Swapping side chains on a nanobody against bacterial cysteine dioxygenase type I

The target, cysteine dioxygenase type I: MEPMDANTSHEHLSGNAVTWPAELDALRADPRHHRLLFENEIVRVLDTLIQPGDITELHTHCFAAALYVVSWSDFIRYDEKGNVILDSRSLSKTPEPNTALWTSAIDPHRLRNVGTAPLHIISTELKLYHETV

The starting nanobody, numbered sequentially along the chain: QVQLQESGGGLVQAGGSLRLSCAGSGRNSSYMSKAWFRQAPGKEREFVSSISYSGSSTVYRDSVKGRFTIARDNAANAVYLQMNSLKPEDTAVYYCAAEIPEFDYYYWGQGTQVTVSS

In silico complex, binder last:
Amino acid sequence: MEPMDANTSHEHLSGNAVTWPAELDALRADPRHHRLLFENEIVRVLDTLIQPGDITELHTHCFAAALYVVSWSDFIRYDEKGNVILDSRSLSKTPEPNTALWTSAIDPHRLRNVGTAPLHIISTELKLYHETV
Amino acid sequence: QVQLQESGGGLVQAGGSLRLSCAGSGRNSSYMSKAWFRQAPGKEREFVSSISYSGSSTVYRDSVKGRFTIARDNAANAVYLQMNSLKPEDTAVYYCAAEIPEFDYYYWGQGTQVTVSS
Repeated sequence: MEPMDANTSHEHLSGNAVTWPAELDALRADPRHHRLLFENEIVRVLDTLIQPGDITELHTHCFAAALYVVSWSDFIRYDEKGNVILDSRSLSKTPEPNTALWTSAIDPHRLRNVGTAPLHIISTELKLYHETV
Repeated sequence: QVQLQESGGGLVQAGGSLRLSCAGSGRNSSYMSKAWFRQAPGKEREFVSSISYSGSSTVYRDSVKGRFTIARDNAANAVYLQMNSLKPEDTAVYYCAAEIPEFDYYYWGQGTQVTVSS
């Protein structure tokens, strides 16, 4: 998703807040793999690091975020019932290190690193993104 | 592999309504966040609205908030955009897109034309 262009300058995005149980927040539910780097009233910056062979606890990310890819590895994402909802090995392209991406808030999931490199992402979560309107 | 197909576009007078549909295929399509984007001739593609996998989170471009409503039916593998109070400025090709979290909007449909006459 692009930032607003010149033809849409001054226009803001708005949306509904995501309301999952607070105990499922990544920092609370899965502190082994999610570390807080910085927080103020506008943003929360997380360091996510999942070593090869490791799996997260069930958790959510309740804010949309800009991601910086430090290191990428193949993963399997499971929903809260344990169903496989994505196996990254089936995708034809993957993010490159030292690039940035966007993600929406992420429903409750577990993530297993099935590759040989660390999965290491810095995310800047937008805390005010869901407050407008 | 996921495929997306839009339908429901057409010609409509200003003030009118249209409902766009996005049919997904592939089991994993129903686990993906979906969005509508649009592109008018000579302009860059712009975000219109998105909805999370569960439907619990929706986002709208401010210029469509209150006029457009996004919804999904995961049993049908479908996402909808109800567009009310249409304006000539809404004229564009509308694209359905599916997000893979951490991979951005990965899958895209072919688009459906919406034309709003004054």

All the structures and binding outcomes here were computed from a model of the interface, and none was measured.

The first design made a swap in each binding loop, N28Y+S56R+F103V, in CDR1, CDR2 and CDR3 respectively. The starting nanobody could not be placed reliably, so the old residues had no identifiable partners. The design came out ahead in the prediction, and all three swaps were kept. Y28 lay against target I85 and L86, and V103 against target W72 and L91. R56 rested on target W20 and made a backbone hydrogen bond to target N16. Covering these hydrophobic side chains probably helped, though no single swap could claim the gain.

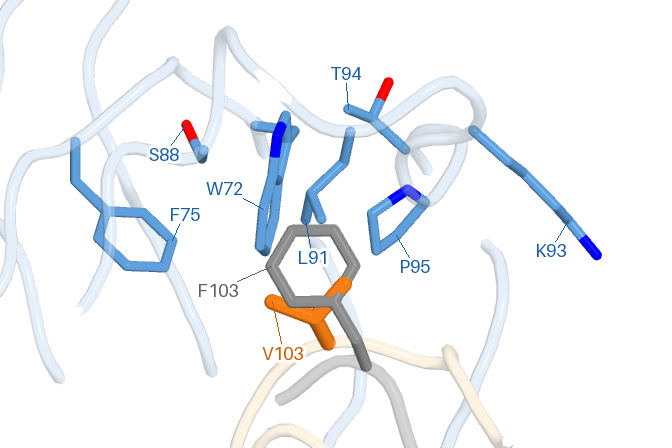
F103V near target W72, F75 and L91, with the old side chain gray, the new one orange and the target's residues blue. Here and below, any dashes link polar atoms that lie close in one sampled model; a bond that most other predictions lack is treated as absent in the text.

Next came S57H+P101H+Y105D. In CDR2, S57 had grazed target N16 and A105. In CDR3, P101 had touched target I106 and made a backbone hydrogen bond to R77, while Y105 leaned on target K93. Predicted binding was about the same, and the swaps were dropped. H57 reached target V18, and H101 kept the proline's contacts while adding hydrogen bonds to target T103 and S104. D105 had no lasting partner, so gains and losses may have cancelled.

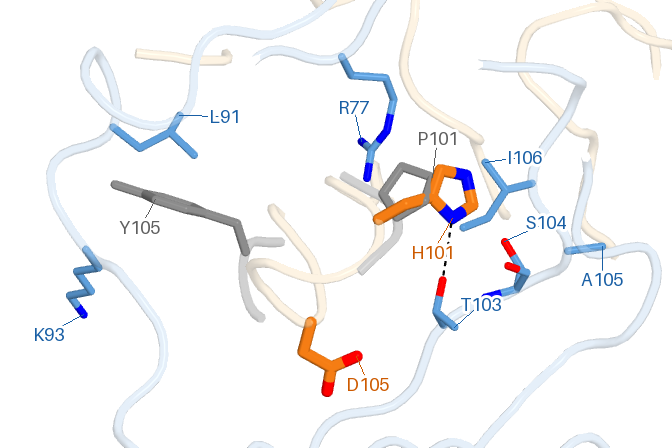
P101H+Y105D with target R77, K93, T103, S104 and I106.

Y53L replaced a CDR2 tyrosine that lay against target I85 and D107. This design was predicted to bind more weakly and was set aside. The leucine only brushed target D107, suggesting that it lacked the reach and flat face to span both residues.

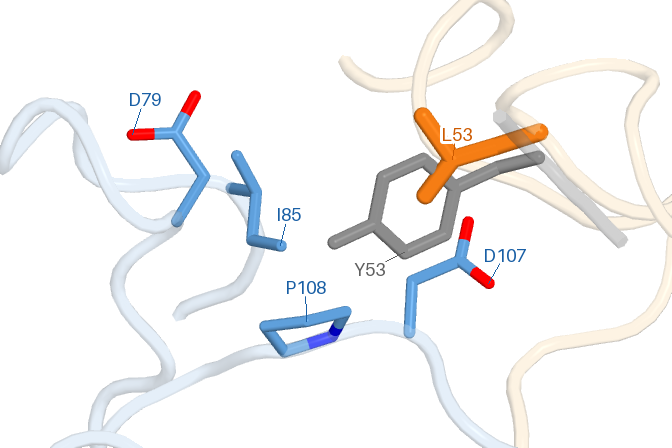
Y53L near target I85 and D107.

D104N removed the charge from a CDR3 residue resting on target L101. The prediction hardly moved, and the aspartate stayed. The asparagine touched target L101 and also W102, so the charge seemed to matter little here.

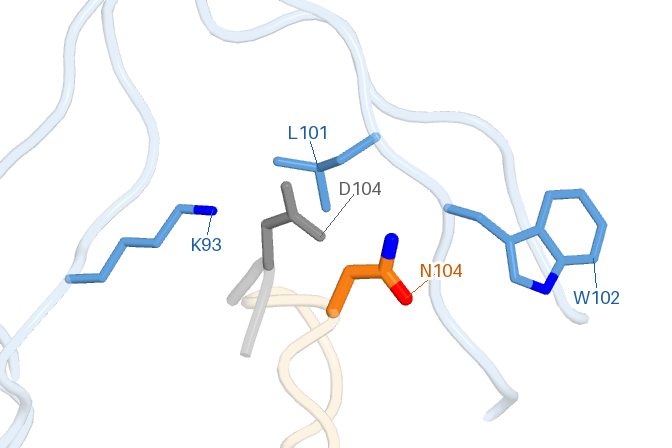
D104N beside target L101 and W102.

Y31F took the hydroxyl off a CDR1 tyrosine that packed against target I85. It came out level in the prediction and was not adopted. The phenylalanine met the same isoleucine, which suggested that the ring was the useful part. A new hydrogen bond from the binder's D62 to the backbone of target S14 brought no evident benefit.

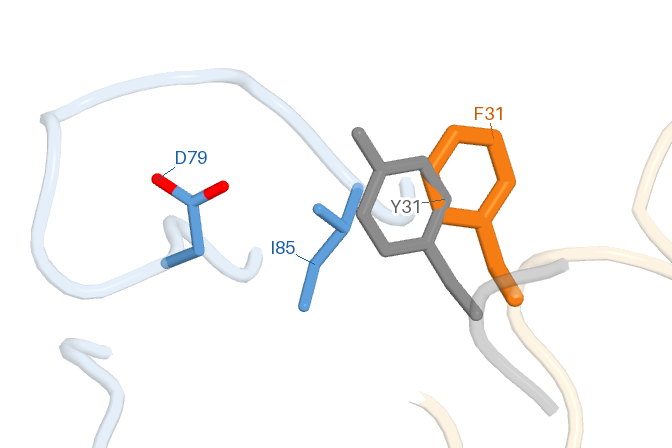
Y31F near target D79 and I85.

Y53K returned to the tyrosine spanning target I85 and D107. The design fell behind in the prediction, so the tyrosine remained. The lysine did form a salt bridge with target D107, but the nanobody shifted, and its Y28, Y31 and F47 lost their packing on target L86, I85 and L13 respectively. As with leucine, giving up the ring apparently cost more than the replacement offered, even with a matching charge.

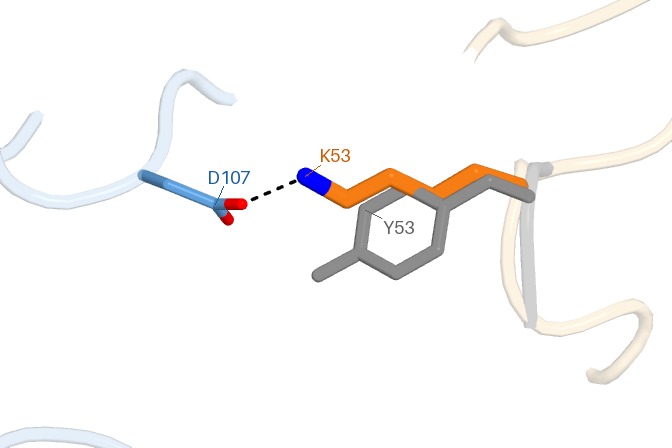
Y53K and target D107, with the old binder laid onto the new pose.

S57I changed only the CDR2 serine that skimmed target N16 and A105. Tighter binding was predicted, and this became the best design so far. The isoleucine nestled against target T19, W20 and A105. The binder's Y53 also gained a backbone hydrogen bond to target D107, while its S63 lost a hydrogen bond to target E11. A branched, nonpolar side chain probably filled space that serine had left open.

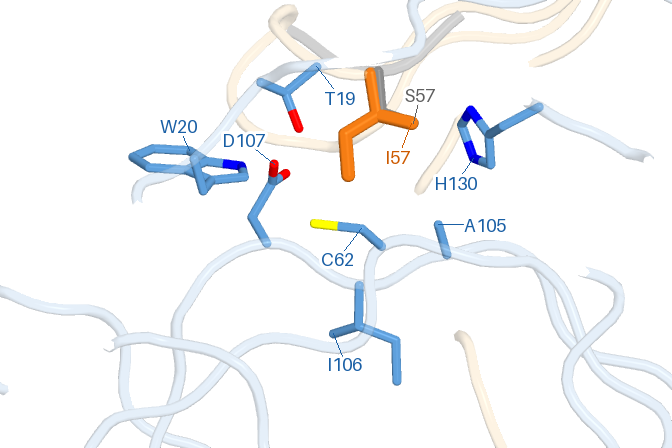
S57I among target T19, W20 and A105.

S33T added a methyl group to a CDR1 serine that hydrogen-bonded to target S104. This design came out ahead in the prediction and was carried forward. Threonine kept the bond and also packed against that same target residue. The likely benefit was a closer fit with the hydroxyl still in place.

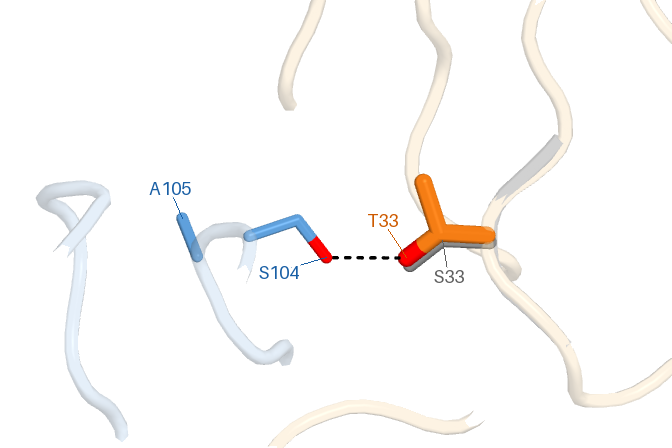
S33T beside target S104 and A105.

E99F replaced a CDR3 glutamate that lay against target S104 and hydrogen-bonded to both its side chain and its backbone. Predicted binding was far weaker, and the swap was discarded. The phenylalanine scarcely reached target S104. The binder's T33 lost its hold there too, and its I100 left target L91. New packing by Y28 on target D87 and I57 on target I106 did not compensate. A ring that cannot stand in for glutamate's hydrogen bonds probably unsettled the whole polar cluster.

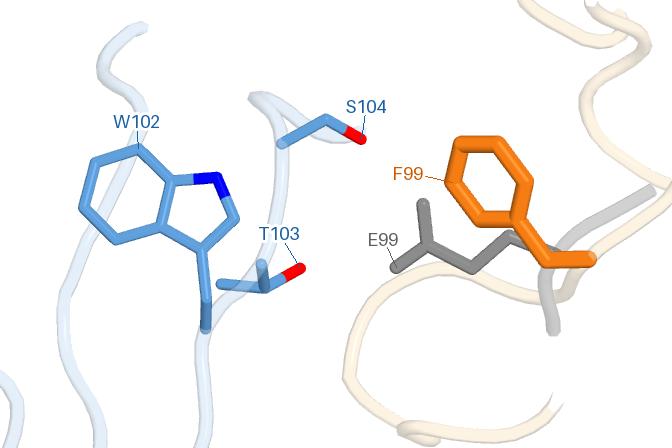
E99F near target W102, T103 and S104.

S30R changed a CDR1 residue with no persistent target partner. The prediction was essentially unchanged, and the serine stayed. Arginine found no partner either, presumably because this position lay outside the contact surface.

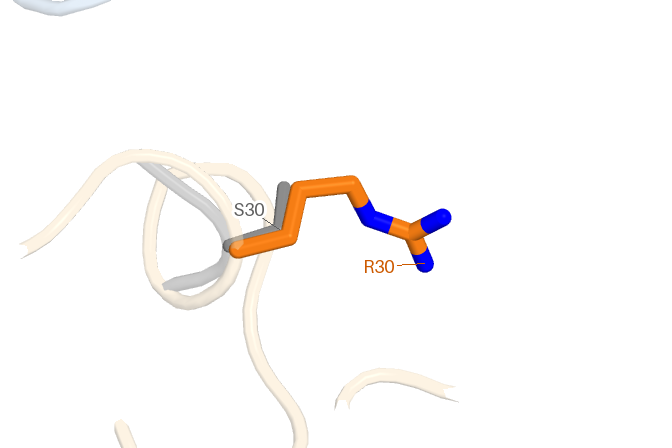
S30R, with no target residue close enough to draw.

Then came Y28S+T58W+V59D. Y28 had covered target I85 and L86, while T58 and V59 in CDR2 had lightly touched the target around S14 and G15. The design fell far behind in the prediction and was dropped. It could no longer be placed reliably, leaving no new contacts to read. Lost packing, added bulk or a misplaced charge could each have contributed.

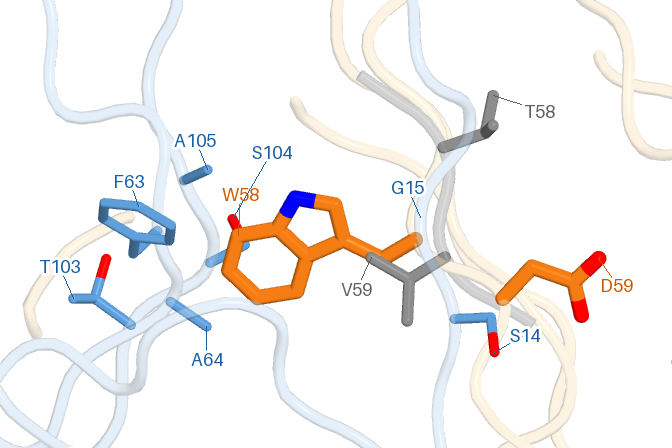
T58W+V59D near target S14 and G15, with the variant laid onto the earlier design's pose.

Y28D changed that same CDR1 tyrosine on target I85 and L86, this time alone. It was predicted to bind more weakly, so Y28 was retained. The aspartate made no stable contact, and the binder's R56 lost a hydrogen bond to the backbone of target T19. A short, charged side chain was probably a poor cover for this hydrophobic patch.

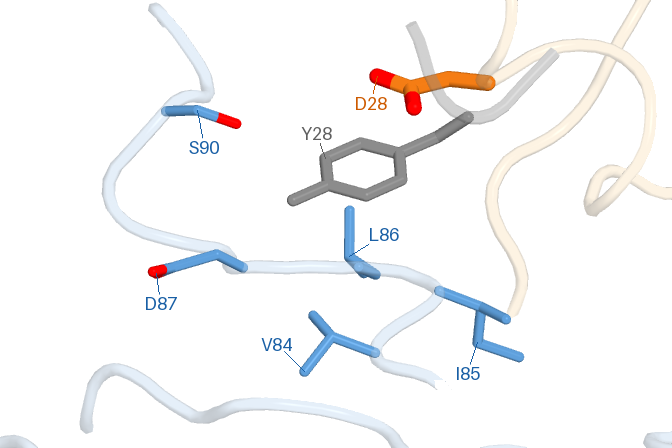
Y28D near target I85, L86 and D87.

P101Y replaced the CDR3 proline that touched target I106 and made a backbone hydrogen bond to R77. Much weaker binding was predicted, and the proline stayed. The tyrosine only grazed target R77, and the nanobody moved. Its T33 came off target S104 and its R56 lost the bond to target T19, although Y28 picked up target D87 and Y106 met target K93. Histidine had been accommodated here alongside other swaps, so the larger ring seemed a likelier cause than the loss of proline itself.

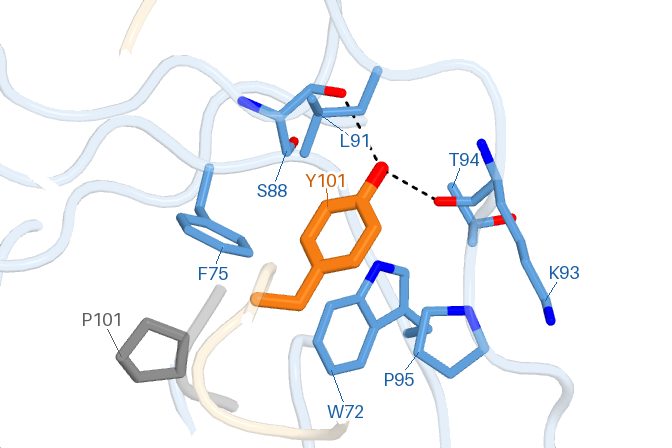
P101Y near target W72, F75 and L91, with the old binder laid onto the new pose.

K34R exchanged one positive side chain for another at a CDR1 position with no regular target contact. The design drew level in the prediction and was not kept. Arginine also stayed clear of the target, which probably explained the indifference, although the binder's R56 regained a backbone hydrogen bond to target N16.

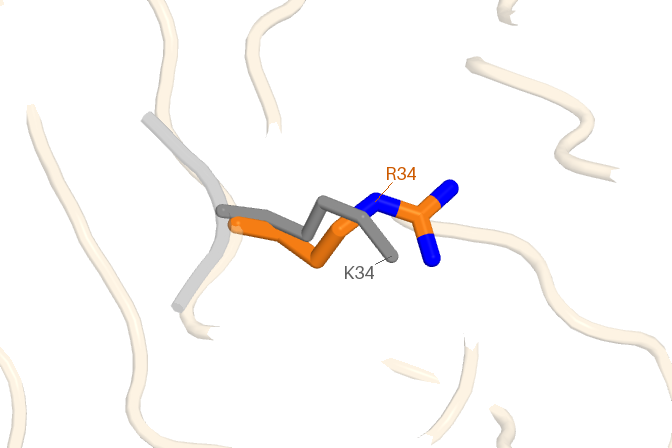
K34R, with no target residue near enough to show.

Y31R+R56Y+Y107P altered all three loops. Y31 had rested on target I85, R56 had lain against target T19 and W20 and bonded to the T19 backbone, and Y107 had brushed target L91. The design came out far behind in the prediction and was discarded. No dependable pose remained. Replacing two contacting side chains and putting a proline into CDR3 were all plausible causes, and they could not be separated.

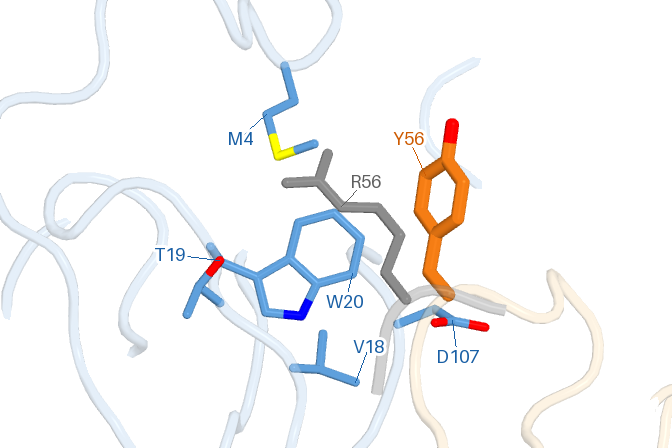
R56Y near target V18, T19 and W20.

The best design overall carried N28Y+S33T+S56R+S57I+F103V. It had a confidently modelled interface and was predicted to bind far more tightly than the starting nanobody.

Its sequence: QVQLQESGGGLVQAGGSLRLSCAGSGRYSSYMTKAWFRQAPGKEREFVSSISYSGRITVYRDSVKGRFTIARDNAANAVYLQMNSLKPEDTAVYYCAAEIPEVDYYYWGQGTQVTVSS

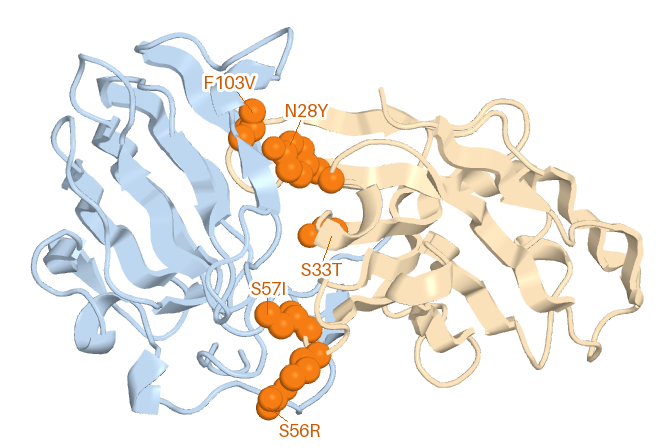
The whole final complex, target pale blue and binder pale orange, with side chains that differ from the start as orange spheres.

For this target, the predictions favored hydrophobic cover around a polar core. In the binder, that meant aromatic rings at 28 and 31 over target I85, with tyrosine or phenylalanine serving at 31, and isoleucine at 57 against target A105. At the core, T33 and E99 hydrogen-bonded to target S104, with threonine preferred over serine. Tyrosine was favored at 53, where it joined the binder's S52 and S54 in holding target D107.

Other modelled contacts were not isolated by a single swap: R56 on target T19 and W20, I100, V103 and Y105 around target L91, and the salt bridge from E102 to target R77. The predictions argued against leucine or lysine at binder position 53, aspartate at 28, phenylalanine at 99 and tyrosine in place of the compact proline at 101. They gave no reward for arginine at 30 or 34, where it found nothing to hold.